# Substitutions in a minibinder against exodeoxyribonuclease 7

Our target is the small subunit of exodeoxyribonuclease 7 from Candidatus Cloacimonadota.

Target sequence: MNPQEINTKISFEEAIQKLESVIDSLNNPAEPLQKLLDLYEEGVNYLNICKQRLSEAEAKVSILDQKLQEQNQTEP

Starting binder: MEEEEEEEEEEEEEEEEEAEARLAIRILQGLLRELDEIARRLRKIIGDERADELVRSVRRKLEANIRYYRRRLRRARA

Every structure and binding effect here is a model prediction, and experiments might tell a different story.

## Along the two binder helices

We begin with V58A+R72Y, on the binder's second helix. V58 rests against the target's L19 and E20, while R72 only grazes its A30. This mutant is predicted to boost binding and becomes the current lead. A58 keeps the E20 contact, and Y72 finds no steady partner. Elsewhere, binder I27 and L28 reach target L26, and binder N65 gains a hydrogen bond to the backbone of target I23. Perhaps the smaller alanine lets the helices settle closer, though we cannot separate the substitutions.

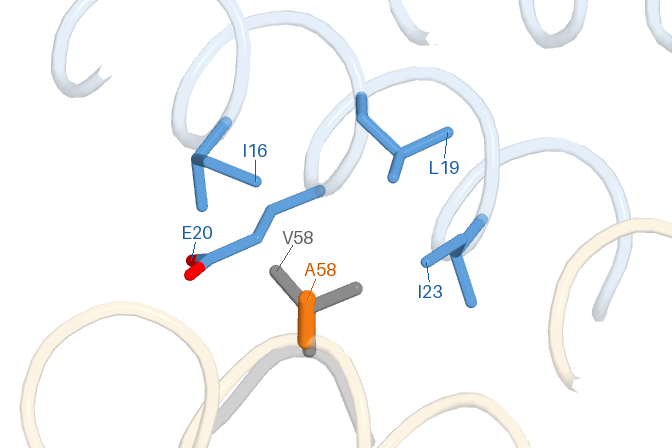
V58A near target I16, L19, E20 and I23, with the old side chain gray, the new one orange and target residues blue. In every panel, a dashed line is a polar contact in that particular model; the text counts only contacts that most of the models share.

Now take L31E+Y72E. L31, on the first helix, lies against target Y40, G43 and L47, and Y72 has no lasting contact. The modelled interaction gets much weaker. E31 retains only L47, and E72 remains unengaged. A likely cost is putting a carboxylate, which needs water or polar partners, on a largely hydrophobic patch.

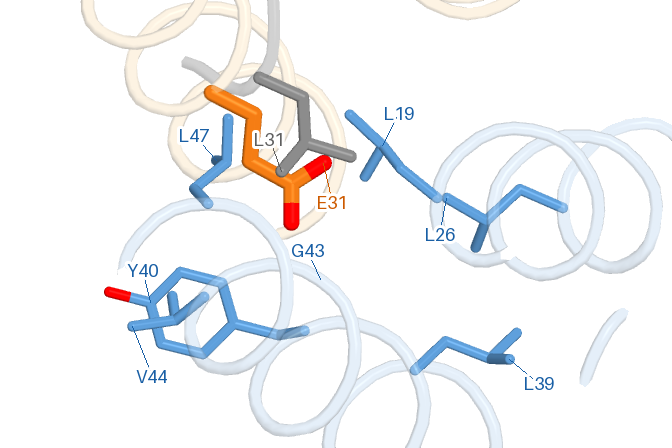
L31E among target L19, L26, L39, Y40, G43, V44 and L47.

In E34D+I38M, we move along that helix. Binder E34 touches target L47 and forms a salt bridge with K51, while I38 nestles among F12, L47 and K51. By the score, this mutant is far inferior. D34 keeps the bridge, but M38 trades F12 for C50 and L54, and binder L23 and I27 both lose target L36. The longer methionine may disturb how the whole helix sits.

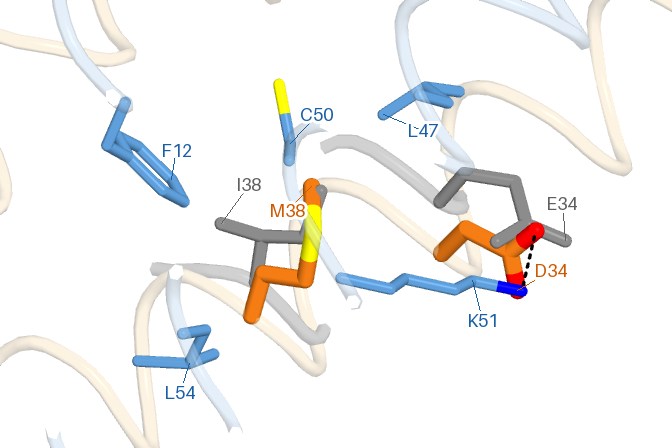
E34D and I38M with target F12, L47, C50, K51 and L54.

What about L54W+Y68F? Binder L54 covers target F12 and E13, and Y68 leans on P29 in the target's loop. The pair is predicted to be harmless, with no real gain, so the current lead stays. W54 holds F12 alone, while F68 touches N27 as well as P29. The tyrosine's hydroxyl appears dispensable.

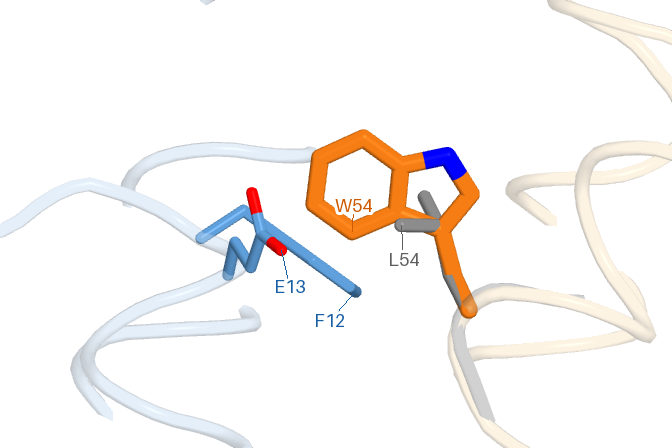
L54W beside target F12 and E13.

Next comes L35V+I38F. Binder L35 just brushes target I16 and L47, and I38 occupies its site by F12, L47 and K51. This is predicted to diminish binding sharply. V35 meets L47, and F38 contacts F12, I16, C50 and L54, but binder L23 loses target L36 and L37. The bulky ring may make its local contacts at the expense of the fit farther along.

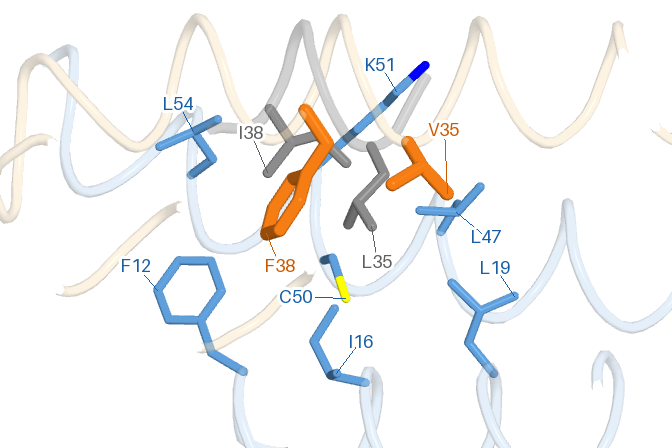
L35V and I38F amid target F12, I16, L19, L47, C50, K51 and L54.

## The target's loop and the surrounding helices

Consider Y69H+Y72R. Binder Y69 touches target P29 and hydrogen-bonds to the backbone of L26 and N28, while Y72 has no stable partner. The modelled interaction is essentially unchanged, and we keep the current lead. H69 preserves the bond to L26, and R72 now touches P29 and bonds to its backbone. What one position gives up, the other may recover.

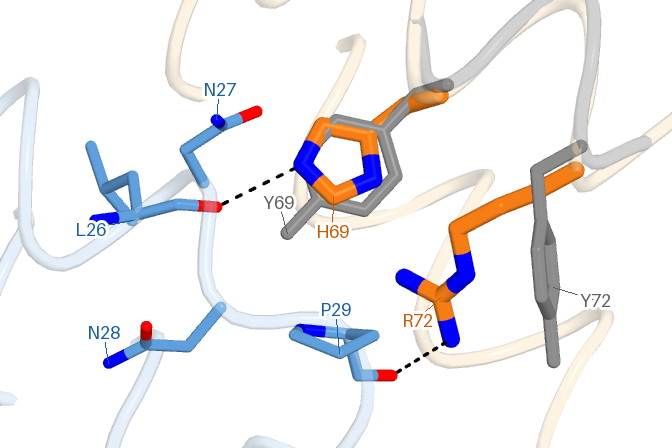
Y69H and Y72R by target L26, N27, N28 and P29.

I27R+I45A changes widely separated points on the first helix. I27 sits against target L26, L36 and Y40, and I45 against A57 and E58. The combination is predicted to be very harmful. R27 touches L37 and Y40 but leaves L26 and L36, and A45 has no steady contact. Placing a charge among leucines and removing a hydrophobic contact could each be costly.

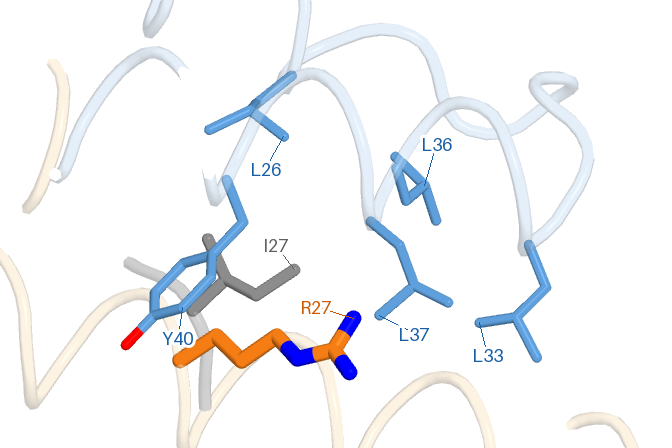
I27R with target L26, L33, L36, L37 and Y40.

Then we have L62S+Y69T. Binder L62 contacts target I23, and Y69 makes its backbone bonds to L26 and N28. The mutant scores about level with the current lead, which stands. S62 scarcely reaches I23, and T69 keeps P29 without those bonds. Meanwhile binder L31 and L35 gain target L19, which may compensate. Neither original side chain seems indispensable.

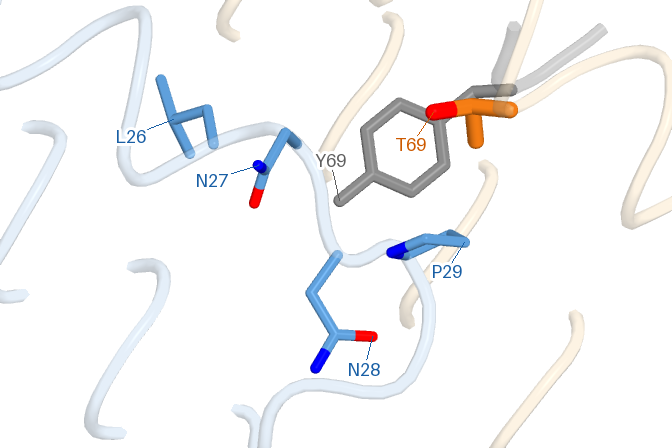
Y69T near target L26, N27, N28 and P29.

With L23Y+L28Y, we try aromatic rings on the first helix. Binder L23 fits against target L33, L36 and L37, and L28 against L26. Predicted binding falls steeply. Y23 loses L36, and although Y28 touches L26 and bonds to its backbone, binder I27 loses that residue. Binder K61 also loses its salt bridge to target E20, and N65 its bond to I23. The rings may be too large for the helices to seat properly.

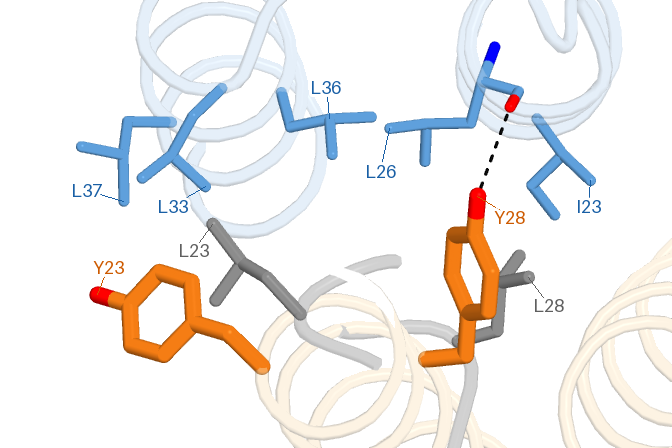
L23Y and L28Y among target I23, L26, L33, L36 and L37.

N65I+Y69W takes us back to the loop. Binder N65 touches target N27 and bonds to the I23 backbone, while Y69 bonds to the backbone of L26 and N28. The mutant is inferior by the score. I65 lies against I23, L26 and N27, and W69 against P29, but neither makes those hydrogen bonds. Nonpolar contact seems a poor replacement, and since losing the bonds at 69 was tolerated earlier, suspicion leans toward position 65.

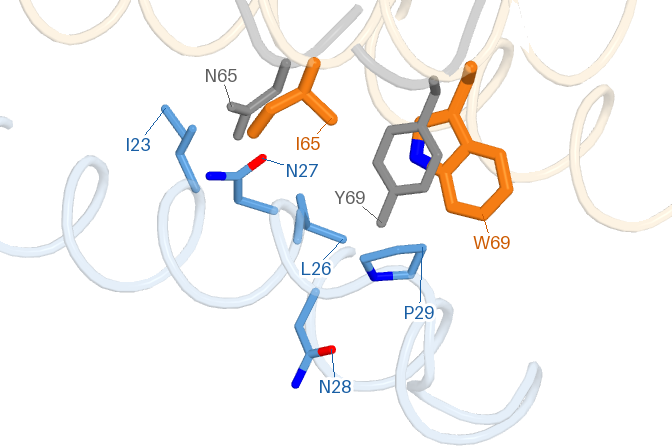
N65I and Y69W with target I23, L26, N27, N28 and P29.

I38F+Y69W recombines substitutions we have met. Binder I38 starts against target F12, L47 and K51, and Y69 against the loop at P29. The modelled interaction weakens. W69 touches target N28 and P29 and this time keeps the L26 bond. F38 contacts F12, C50 and L54, but binder L31 and E34 lose target L47, and L42 loses target L54. Crowding at 38 is again plausible, though the tryptophan may contribute.

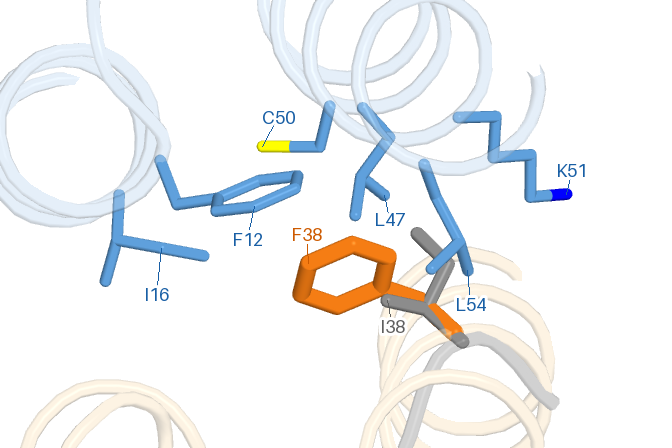
I38F among target F12, I16, L47, C50, K51 and L54.

Now look at L28N+Y68F. Binder L28 rests on target L26, and Y68 on P29. This pair is predicted to be helpful, and we carry it forward as the current lead. The new asparagine only skims L26, and F68 stays on P29, where an aromatic face suits the proline ring. The contacts do not explain the gain, and neither substitution is tested alone.

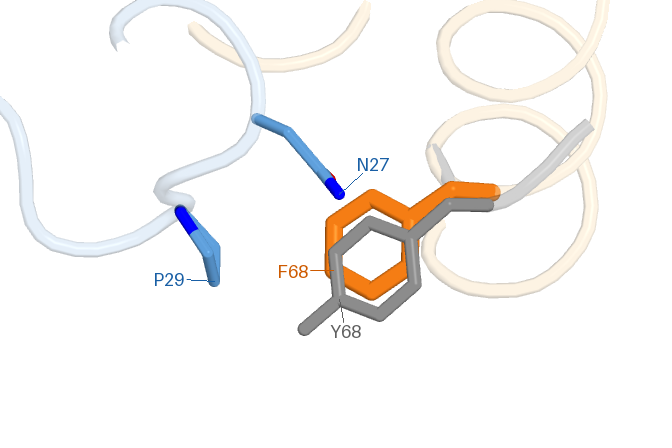
Y68F beside target N27 and P29.

## The middle of the interface

Our next mutant is L31M+E34I. Binder L31 contacts target Y40, G43 and L47, and E34 touches L47 while pairing with K51. It is predicted to be harmless but no improvement, so we leave it aside. M31 keeps the leucine's partners, and I34 keeps L47 without the salt bridge. Hydrophobic coverage here appears to matter more than that charge pair.

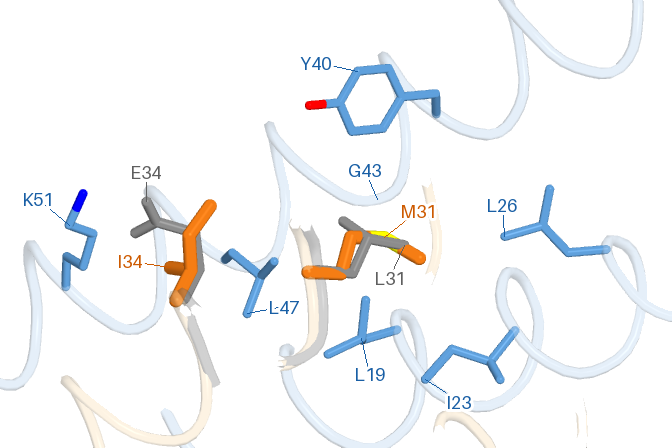
L31M and E34I with target L19, I23, L26, Y40, G43, L47 and K51.

In A58L+L62K, we start from an alanine lightly touching target E20 and I23, and a leucine resting on I23. The modelled interaction becomes far weaker. L58 merely grazes E20, K62 has no steady partner, and binder L31 loses target Y40 and L47. Since serine was tolerated at 62, the lost I23 contact seems an insufficient explanation. Bulk at 58 or charge at 62 may shift the helices.

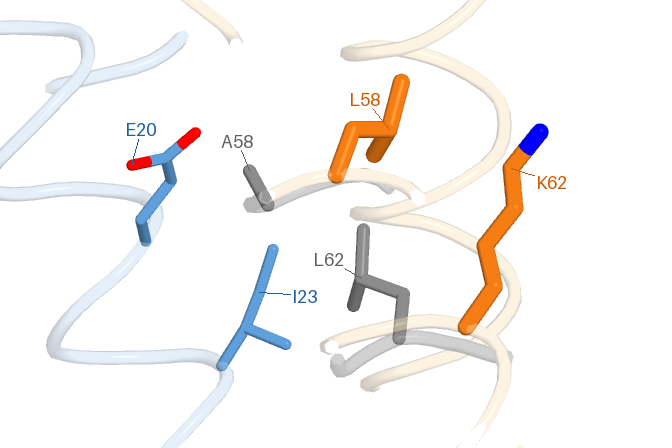
A58L and L62K near target E20 and I23.

Suppose we make L35I+L62V. Binder L35 is in faint contact with target I16, L19 and L47, and L62 lies on I23. The score hardly moves, and the current lead remains. I35 settles against L19, and V62 holds I23, although binder L31 loses target G43 and L47. These conservative swaps seem to redistribute the packing without improving it.

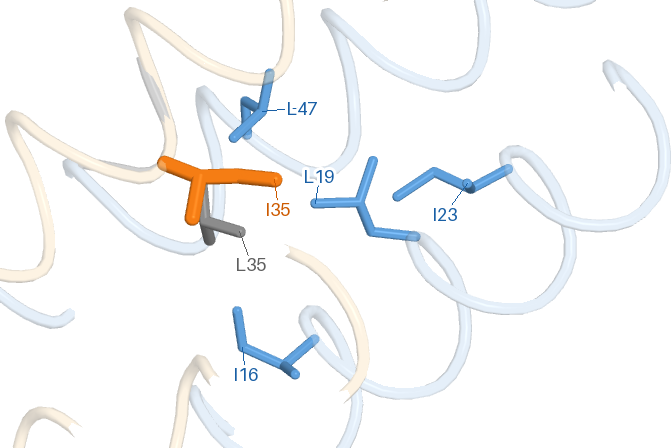
L35I among target I16, L19, I23 and L47.

We turn to L35Y+N65D. Binder L35 makes the same light contacts, and N65 touches target N27 and bonds to the I23 backbone. The mutant is predicted to diminish binding. Y35 reaches L19 and I23, but binder L31 loses target Y40 and G43, and I38 loses K51. D65 keeps N27 without the backbone bond, as expected of a side chain that cannot normally donate one. Crowding and the lost bond could both matter.

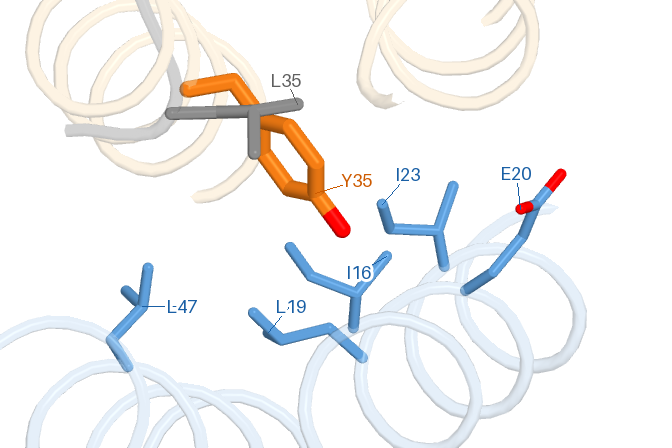
L35Y with target I16, L19, E20, I23 and L47.

## What the target wants from a binder

The best design overall is V58A+R72Y+L28N+Y68F. It is superior to the start by the score, and its interface is predicted with confidence.

Final binder: MEEEEEEEEEEEEEEEEEAEARLAIRINQGLLRELDEIARRLRKIIGDERADELVRSARRKLEANIRFYRRYLRRARA

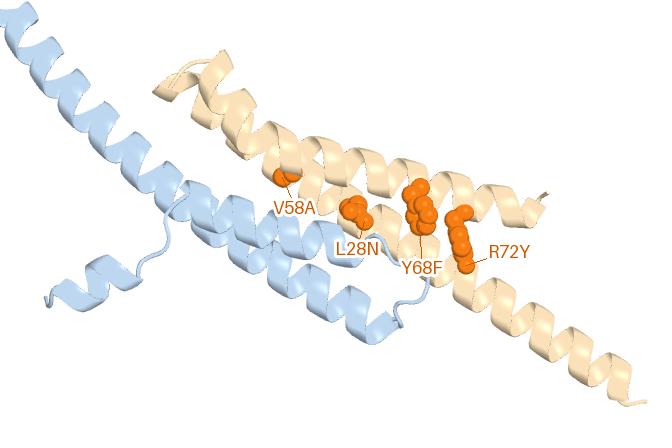
The whole final complex, with the target pale blue, the binder pale orange and side chains that differ from the start as orange spheres.

The predictions favor a stripe of medium-sized hydrophobic side chains on the binder's first helix. L23 and I27 cover the target around L36, L31 covers Y40 to L47, I38 and L42 meet F12 and L54, and I45 reaches A57. Methionine also seems acceptable at 31. Binder R41, never varied, bonds to target S55 and pairs with E58, whereas the salt bridge from binder E34 looks optional.

On the second helix, they favor a hydrophobic residue at 54 against target F12, a small one at 58, an uncharged one at 62, and a hydrogen-bond donor at 65 for the target's I23 backbone. Binder K61 pairs with target D24. Aromatic rings at 68, 69 and 72 rest on target P29, though 69 and 72 accept some alternatives.

The predictions argue against charges at binder positions 27 and 31, rings at 23, 28, 35 and 38, methionine at 38, tryptophan at 69 and trimming I45. Because substitutions always come in pairs, each warning is an inference. The recurring lesson is that a larger side chain can make new contacts while the interface loses others elsewhere.